# Nanobody replacements against pyridoxamine 5'-phosphate oxidase

The surface covered by this nanobody, on an Actinomycetes pyridoxamine 5'-phosphate oxidase, consisted of largely nonpolar strand residues and a neighboring loop rich in proline and leucine. All structures were models, and computation alone decided whether a replacement strengthened, weakened or maintained binding.

Target sequence: MTIDLGGRGSAFLDFWRERHLCTLSTVRPDGTVHVVPVGVTLEPAAGLARVITRRGSRKVALVAGRGGDSLGEQAVGPHPEPMAVGDESPASSPDLSEMTSRSGMLPAPLGVPVTVCQVDGGRWSTLEGLAVVRDDPAAVAEAVRRYAERYRVPRPNPERVVLEILVTRVLGSV

Starting nanobody: QVQLVESGGGLVQAGGSLRLSCAASGSTSNILQMGWYRQAPGKQRELVAAILGNGYIKYADSVKGRFTLSRDNAKNTVYLQMNSLKPEDTAVYYCNVYAGSDYWGQGTQVTVSS

Predicted starting complex, target first:
Amino acid sequence: MTIDLGGRGSAFLDFWRERHLCTLSTVRPDGTVHVVPVGVTLEPAAGLARVITRRGSRKVALVAGRGGDSLGEQAVGPHPEPMAVGDESPASSPDLSEMTSRSGMLPAPLGVPVTVCQVDGGRWSTLEGLAVVRDDPAAVAEAVRRYAERYRVPRPNPERVVLEILVTRVLGSV
Amino acid sequence: QVQLVESGGGLVQAGGSLRLSCAASGSTSNILQMGWYRQAPGKQRELVAAILGNGYIKYADSVKGRFTLSRDNAKNTVYLQMNSLKPEDTAVYYCNVYAGSDYWGQGTQVTVSS
């Protein structure tokens, strides 16, 4: 089920222990990619990566499975034009099966595919995985402890949640 | 390809129990998530309970404390123990496996009479 990350050798393990900021990539409902800088901590034996963040962020909305409005990100770009009643847009007439699917017949996934990546010169490492949002105090406390070990003690934040990422694939020079 | 075999549905009086089983076979090494969804007539299919490969389990709020999801890793099988059943739990229950794509069981009817 999980990849054995402890067996990848010291170059990989050291790179993920050194202080490097990462990018987190998530897919928006319209298929475009959301990318932001994050701190990541890796638990190699568990194949688990963690990102601390705040409940209202866009990254949390995207991982929670509904891609809703992010209170911490003012995404002001044009949304796709709504299909007005009677709009004759040629490529967008839905058939009945598409309409049924769009009415929410598809279940929300438990884990959402995400990617994190860090780069330092010629060294790079990418972790692909399935992310869930955790807000229970024990999970948040564990993520904060690991963040403090790799980076610094984060400022107190009552809105803190954690993205837990079950790593499914590793790419990289190390 | 993953093949799913579901069992355990049926008719039960309110307050009763049922245990659903879903066994996965075939290309099971890439299974990342297993679980159960349900769909009542006229309603959207909804998550009931699912387990990620690391053992994290999520339950729908409506079933917490009454349903227990468990997994037998050696058999690639998940079980849903459903206790204290209510008429509102009446639905077709679908096994789901995610292994790079979604695989769905054929569904098993659970009917809870008042």

Numbering runs sequentially along each chain, without an antibody scheme. At the start, the binder's Gln33, Ala50, Leu52 and Lys58 gathered around target Leu110, while framework residues Tyr37, Arg45 and Trp104 met target Pro107 in the same loop. Binder Leu32, Asn54, Tyr56 and Tyr98 covered the strands. Each step made replacements in the baseline, the best nanobody up to that point, and was compared with it.

## Step 1: Gln33Tyr + Asn54Tyr

Predicted affinity was essentially unchanged. In CDR1, Tyr33 kept the contact with target Leu110 and reached Leu130, but gave up the glutamine's hydrogen bond to the target's Gly111 backbone. In CDR2, Tyr54 extended from target Leu166 to Leu48 and Glu164, hydrogen bonding to the latter. Binder Leu32 meanwhile lost target Leu130. The new and lost contacts may have offset each other, and the baseline stood.

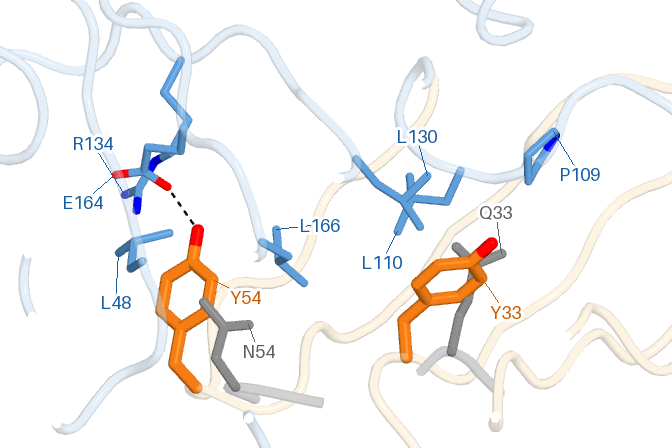
Gln33Tyr and Asn54Tyr near target Leu110, Leu130, Glu164 and Leu166, with old side chains gray, new ones orange and target residues blue. The close-ups each come from a single predicted structure, whose polar contacts are dashed; some don't hold up in repeat predictions, and the text doesn't count them.

## Step 2: Leu52Val

This replacement gave a predicted loss and was dropped. Leu52 in CDR2 had rested against target Leu110, and the variant could not be placed reliably on the target. Valine is also nonpolar, but it is shorter and branches nearer the backbone, so it may have fallen short of that leucine.

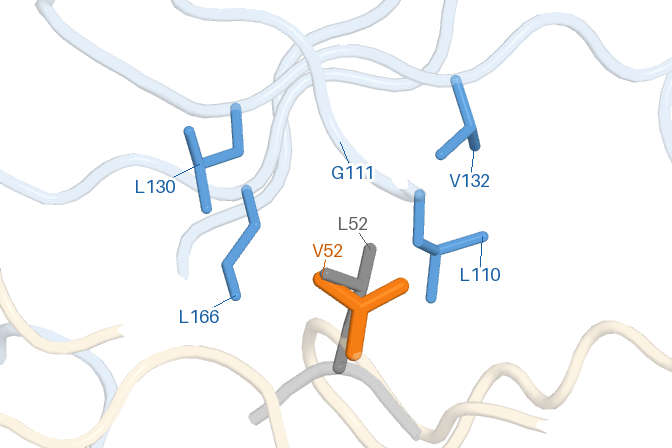
Leu52Val laid onto the baseline pose, near target Leu110, Leu130 and Val132.

## Step 3: Ile31Leu + Asn54Ser + Tyr56Ile

Predicted affinity fell, and the baseline was retained. Ile31 in CDR1 had only grazed target Met1, Asn54 had met target Leu166, and Tyr56 in CDR2 had covered target Val132 and Arg134. Removing that broad ring was a plausible cause, although the variant had no dependable model and the replacements could not be separated.

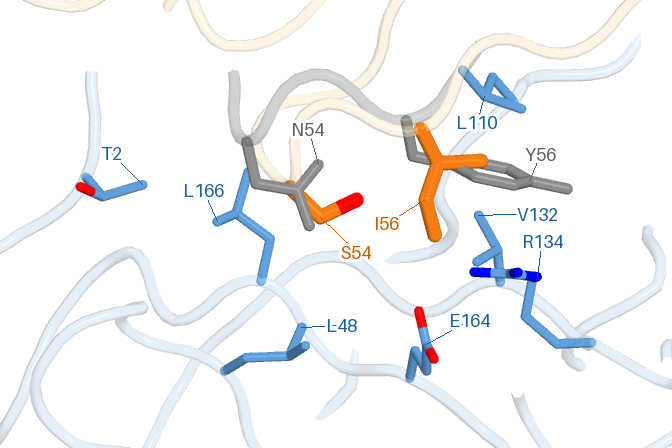
Tyr56Ile and Asn54Ser superimposed on the baseline pose, beside target Val132, Arg134 and Leu166.

## Step 4: Ala50Met

Methionine here was predicted to destabilize the complex and was not kept. The methyl group of Ala50 in CDR2 already touched target Leu110, so a much longer side chain may have crowded the site. The variant's placement was too uncertain to confirm this.

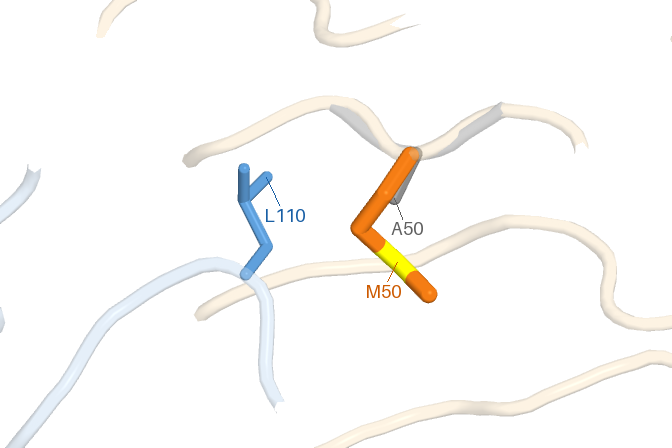
Ala50Met overlaid on the baseline pose, next to target Leu110.

## Step 5: Leu52Thr + Asn54Ala

The pair was expected to hurt binding and was discarded. Both replacements shortened side chains that had touched target leucines, Leu110 for position 52 and Leu166 for position 54. No reliable complex emerged. Threonine resembles valine in shape, so the result fitted a need for leucine's reach at 52, though Ala54 could also have contributed.

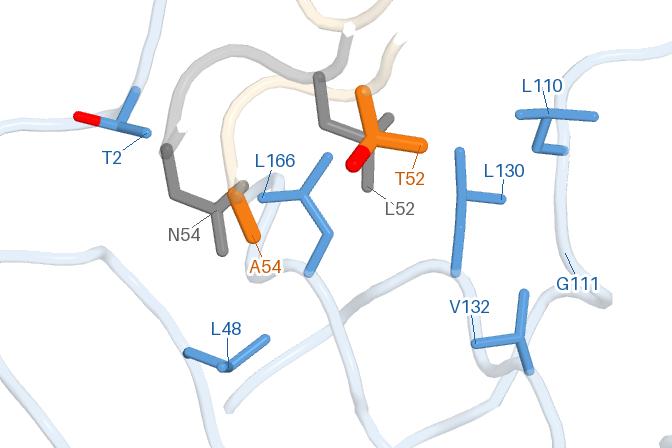
Leu52Thr and Asn54Ala with target Leu110 and Leu166.

## Step 6: Gly53Ala

Predicted affinity rose sharply. Gly53 in CDR2 had made only marginal contact with target Met1 and Leu166, whereas alanine settled against Met1. Its methyl group probably filled a small nonpolar gap, and it may also have stiffened the loop, since alanine allows fewer backbone conformations than glycine. This variant became the baseline.

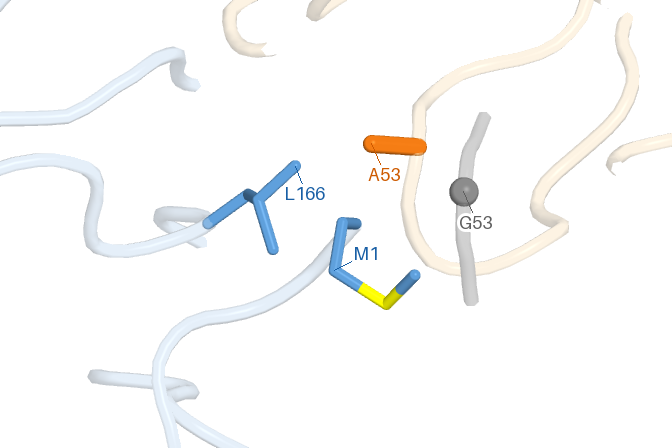
Gly53Ala beside target Met1 and Leu166.

## Step 7: Gln33Arg

Predicted affinity stayed about level. Arginine preserved the glutamine's contact with target Leu110 and its hydrogen bond to the Gly111 backbone, and added a bond to the Leu110 backbone. Binder Tyr37 also picked up target Pro109. Arginine's hydrogen bond donors suit exposed backbone carbonyls, but the extra contacts brought no clear benefit, and the baseline kept Gln33.

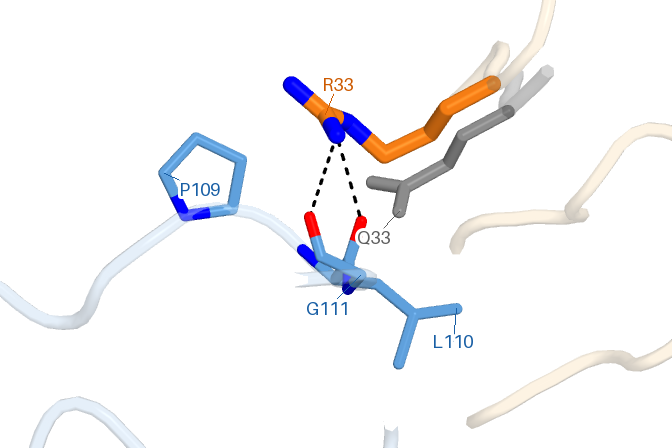
Gln33Arg at target Pro109, Leu110 and Gly111.

## Step 8: Gln33Arg + Lys58Arg + Asp102Asn

This combination produced a large predicted loss, with no trustworthy placement, and was set aside. Lys58 in CDR2 had lain against target Leu110, while Asp102 in CDR3 had no consistent target contact. Since Arg33 alone had been tolerated, suspicion fell on the other replacements or their combination. Arginine at 58 kept the positive charge, but its broader tip may have fitted poorly.

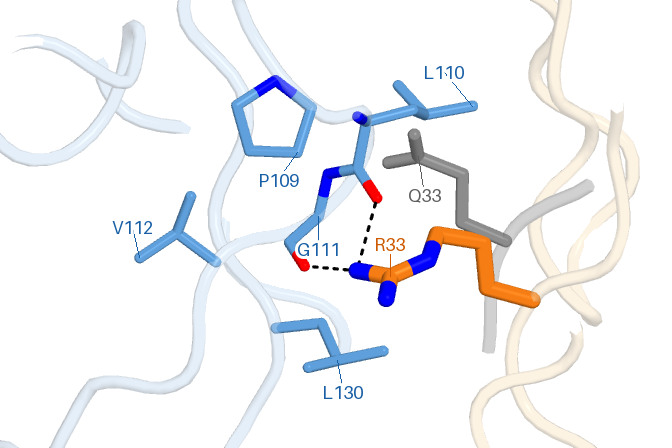
Gln33Arg as modelled in this step, near target Pro109, Leu110 and Gly111.

## Step 9: Lys58Phe

Phenylalanine was predicted to destabilize the complex severely, so Lys58 stayed. Lysine can lay its flexible carbon chain against a residue such as target Leu110 while leaving its charge in water. A rigid ring may have been unable to do likewise despite being hydrophobic, though no credible model of the variant was obtained.

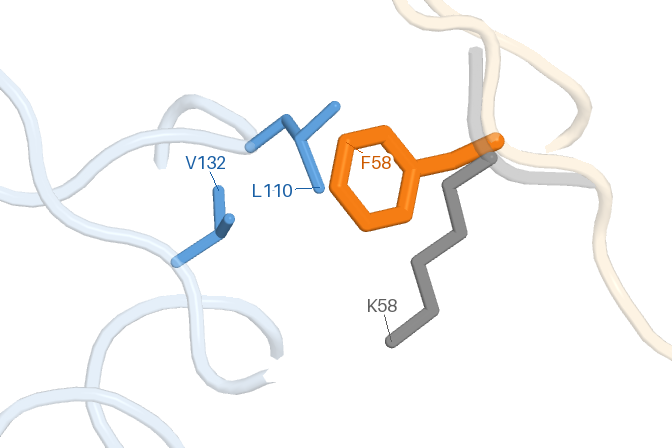
Lys58Phe laid onto the baseline pose, near target Leu110 and Val132.

## Step 10: Tyr56Leu

Predicted affinity decreased steeply, and the replacement was rejected. In the baseline, Tyr56 spanned target Leu110, Val132 and Arg134. Leucine held only Val132, and the nanobody shifted on the target. The ring therefore appeared to bridge loop and strand, offering a flat face suited to both aliphatic side chains and arginine.

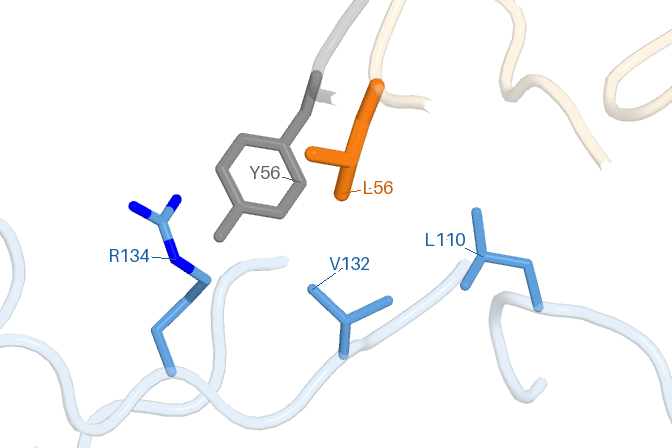
Tyr56Leu with target Leu110, Val132 and Arg134.

## Step 11: Gln33Met + Asp102Asn

A large predicted loss left the baseline in place. Methionine could not reproduce the side-chain hydrogen bonding available to Gln33 at target Gly111, but Tyr33 had lost that bond without an overall penalty. Asp102 had no regular partner to lose. With the variant's position unresolved, the contacts did not explain the result.

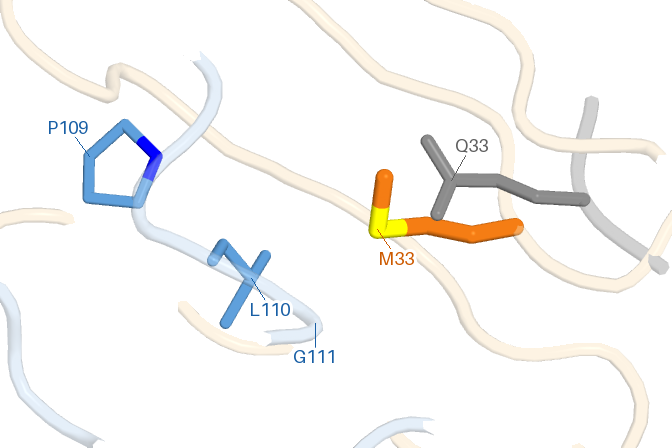
Gln33Met near target Pro109, Leu110 and Gly111.

## Step 12: Leu32Val + Tyr98Glu

These replacements were expected to hurt binding badly and were not carried forward. Leu32 in CDR1 had touched target Leu130 and Thr168, and Tyr98 in CDR3 had also leaned on Leu130. No convincing complex was found. Shortening one side chain and putting a negative charge on the other probably left that nonpolar patch poorly covered, but neither was tested alone.

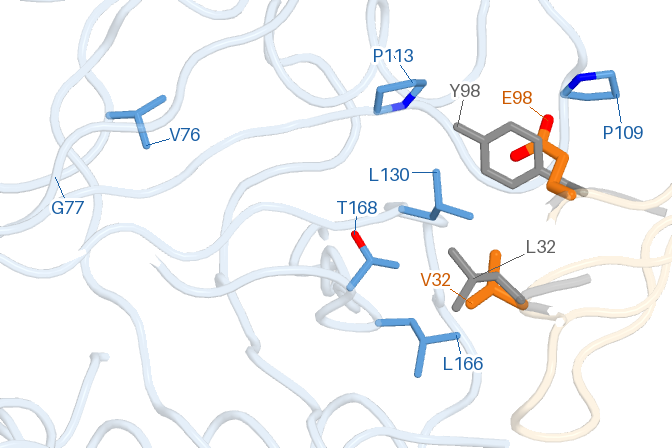
Leu32Val and Tyr98Glu near target Leu130, Leu166 and Thr168.

## Step 13: Asn54Phe + Tyr56Thr + Asp102His

Predicted affinity fell heavily, again without a dependable model, and the baseline held. Asn54 had touched target Leu166, and Asp102 had no stable contact. An aromatic residue at 54 had been tolerated in step 1, whereas threonine removed the Tyr56 ring from target Leu110, Val132 and Arg134. That made position 56 the likeliest, though unproven, cause.

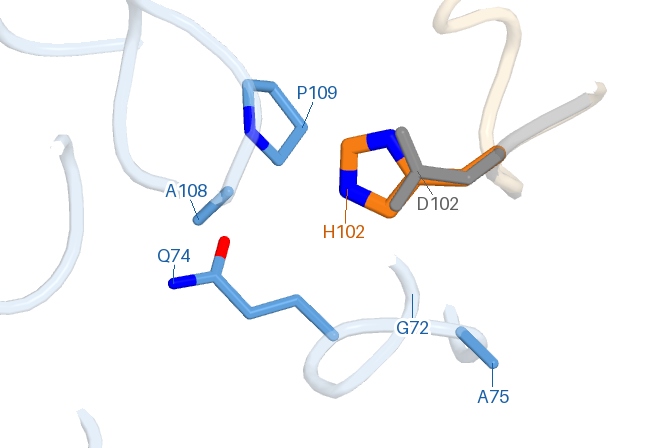
Asp102His superimposed on the baseline pose, near target Ala108 and Pro109.

## Step 14: Leu32Tyr + Gln33Arg

Together these gave a predicted gain and formed the new baseline. Tyr32 exchanged target Leu130 for Leu166, stayed against Thr168 and hydrogen bonded to its backbone, something a leucine side chain cannot do. Arg33 lay along target Pro109 and Leu110, bonding to the Leu110 and Gly111 backbone.

The nanobody also shifted. Its Tyr37 moved from target Pro107 to Pro109 and bonded to the Leu110 backbone, and its Trp104 gained Pro109. Because Arg33 alone had been neutral, the gain probably came from Tyr32, either by itself or in cooperation with the arginine.

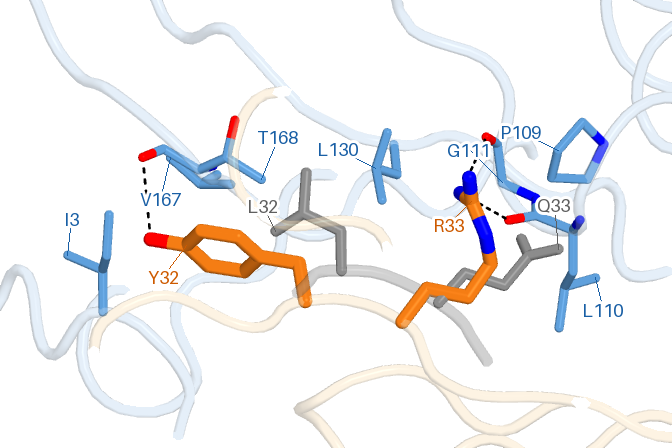
Leu32Tyr and Gln33Arg with target Pro109, Leu110, Gly111 and Thr168.

## Step 15: Tyr32Leu + Arg33Leu + Leu52Val

The set was predicted to destabilize the complex strongly and was abandoned. It removed the side chains that bonded to the target backbone at Thr168, Leu110 and Gly111, and repeated the shortening at 52 that had been unfavorable alone. All may have contributed, but the variant could not be positioned with confidence.

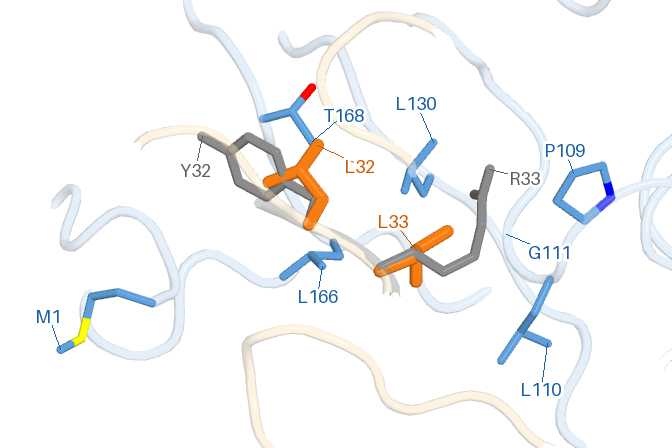
Tyr32Leu and Arg33Leu overlaid on the baseline pose, near target Leu110, Gly111 and Thr168.

## Step 16: Asn54Ser + Tyr98His + Asp102Asn

Predicted affinity increased, and all of these replacements were kept. Ser54 only brushed target Leu48, Glu164 and Leu166, where asparagine had rested on Leu166. His98 maintained a ring against target Leu130, and Asn102, like the aspartate, barely reached target Pro109.

The binder shifted again: its Ala53 gained target Leu166, its Arg33 lost the bond to target Gly111, and its Trp104 left target Pro109. The smaller serine may have let Ala53 approach the strand, but the contacts did not clearly account for the gain, and no replacement was isolated.

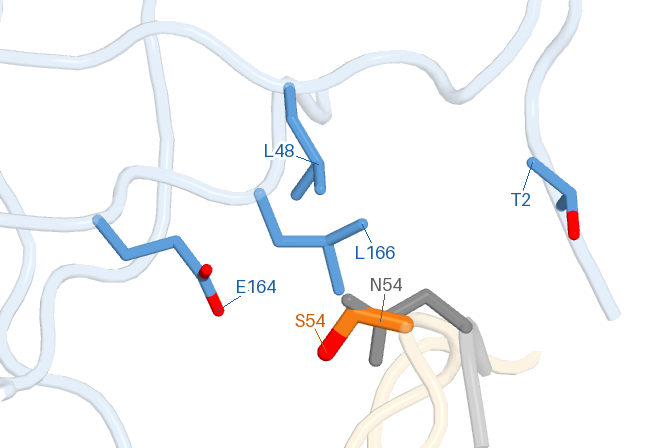
Asn54Ser near target Leu48, Glu164 and Leu166.

## The final nanobody

The best design overall came from step 16 and carried Leu32Tyr + Gln33Arg + Gly53Ala + Asn54Ser + Tyr98His + Asp102Asn. Its interface was modelled with confidence, and it showed a large predicted gain over the start.

Final sequence: QVQLVESGGGLVQAGGSLRLSCAASGSTSNIYRMGWYRQAPGKQRELVAAILASGYIKYADSVKGRFTLSRDNAKNTVYLQMNSLKPEDTAVYYCNVHAGSNYWGQGTQVTVSS

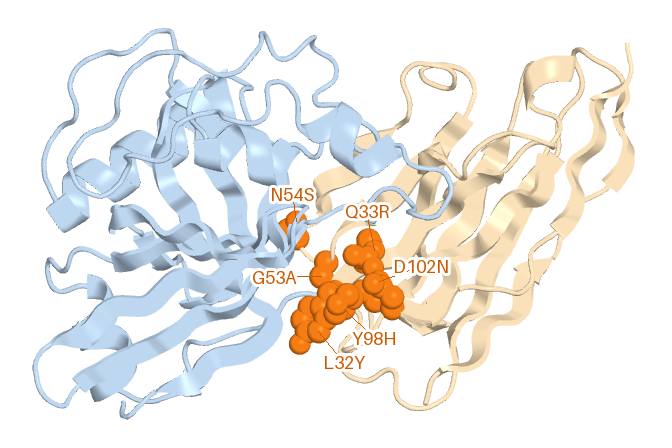
The whole final complex, with the target pale blue, the binder pale orange and side chains that differ from the start as orange spheres.

## What this target wants from a binder

The predictions favored a close fit around target Leu110, supplied by the binder's small Ala50, full-length Leu52, flexible Lys58 and aromatic Tyr56, which also covered target Val132 and Arg134. Binder Arg33 and Tyr37 held the same loop through contact with Pro109 and hydrogen bonds to the Leu110 backbone, although arginine alone offered no advantage over glutamine.

On the rest of the surface, the models favored alanine at binder position 53, against target Met1 and Leu166, which was the only gain traced to a single replacement. They also favored Tyr32, reaching target Ile3, Leu166 and Thr168 with a backbone hydrogen bond, and a ring at 98 against target Leu130. Position 54 accepted different sizes in some combinations, and 102 remained peripheral; Ser54 and Asn102 each appeared in both predicted gains and losses.

The predictions argued against methionine at 50, shorter branched residues at 52, removing the ring at 56 and phenylalanine at 58. Val32, Glu98, Arg58 and Met33 or Leu33 were disfavored only within combinations. Across this surface, matching the available shape appeared to matter more than adding hydrophobic bulk or extra contacts.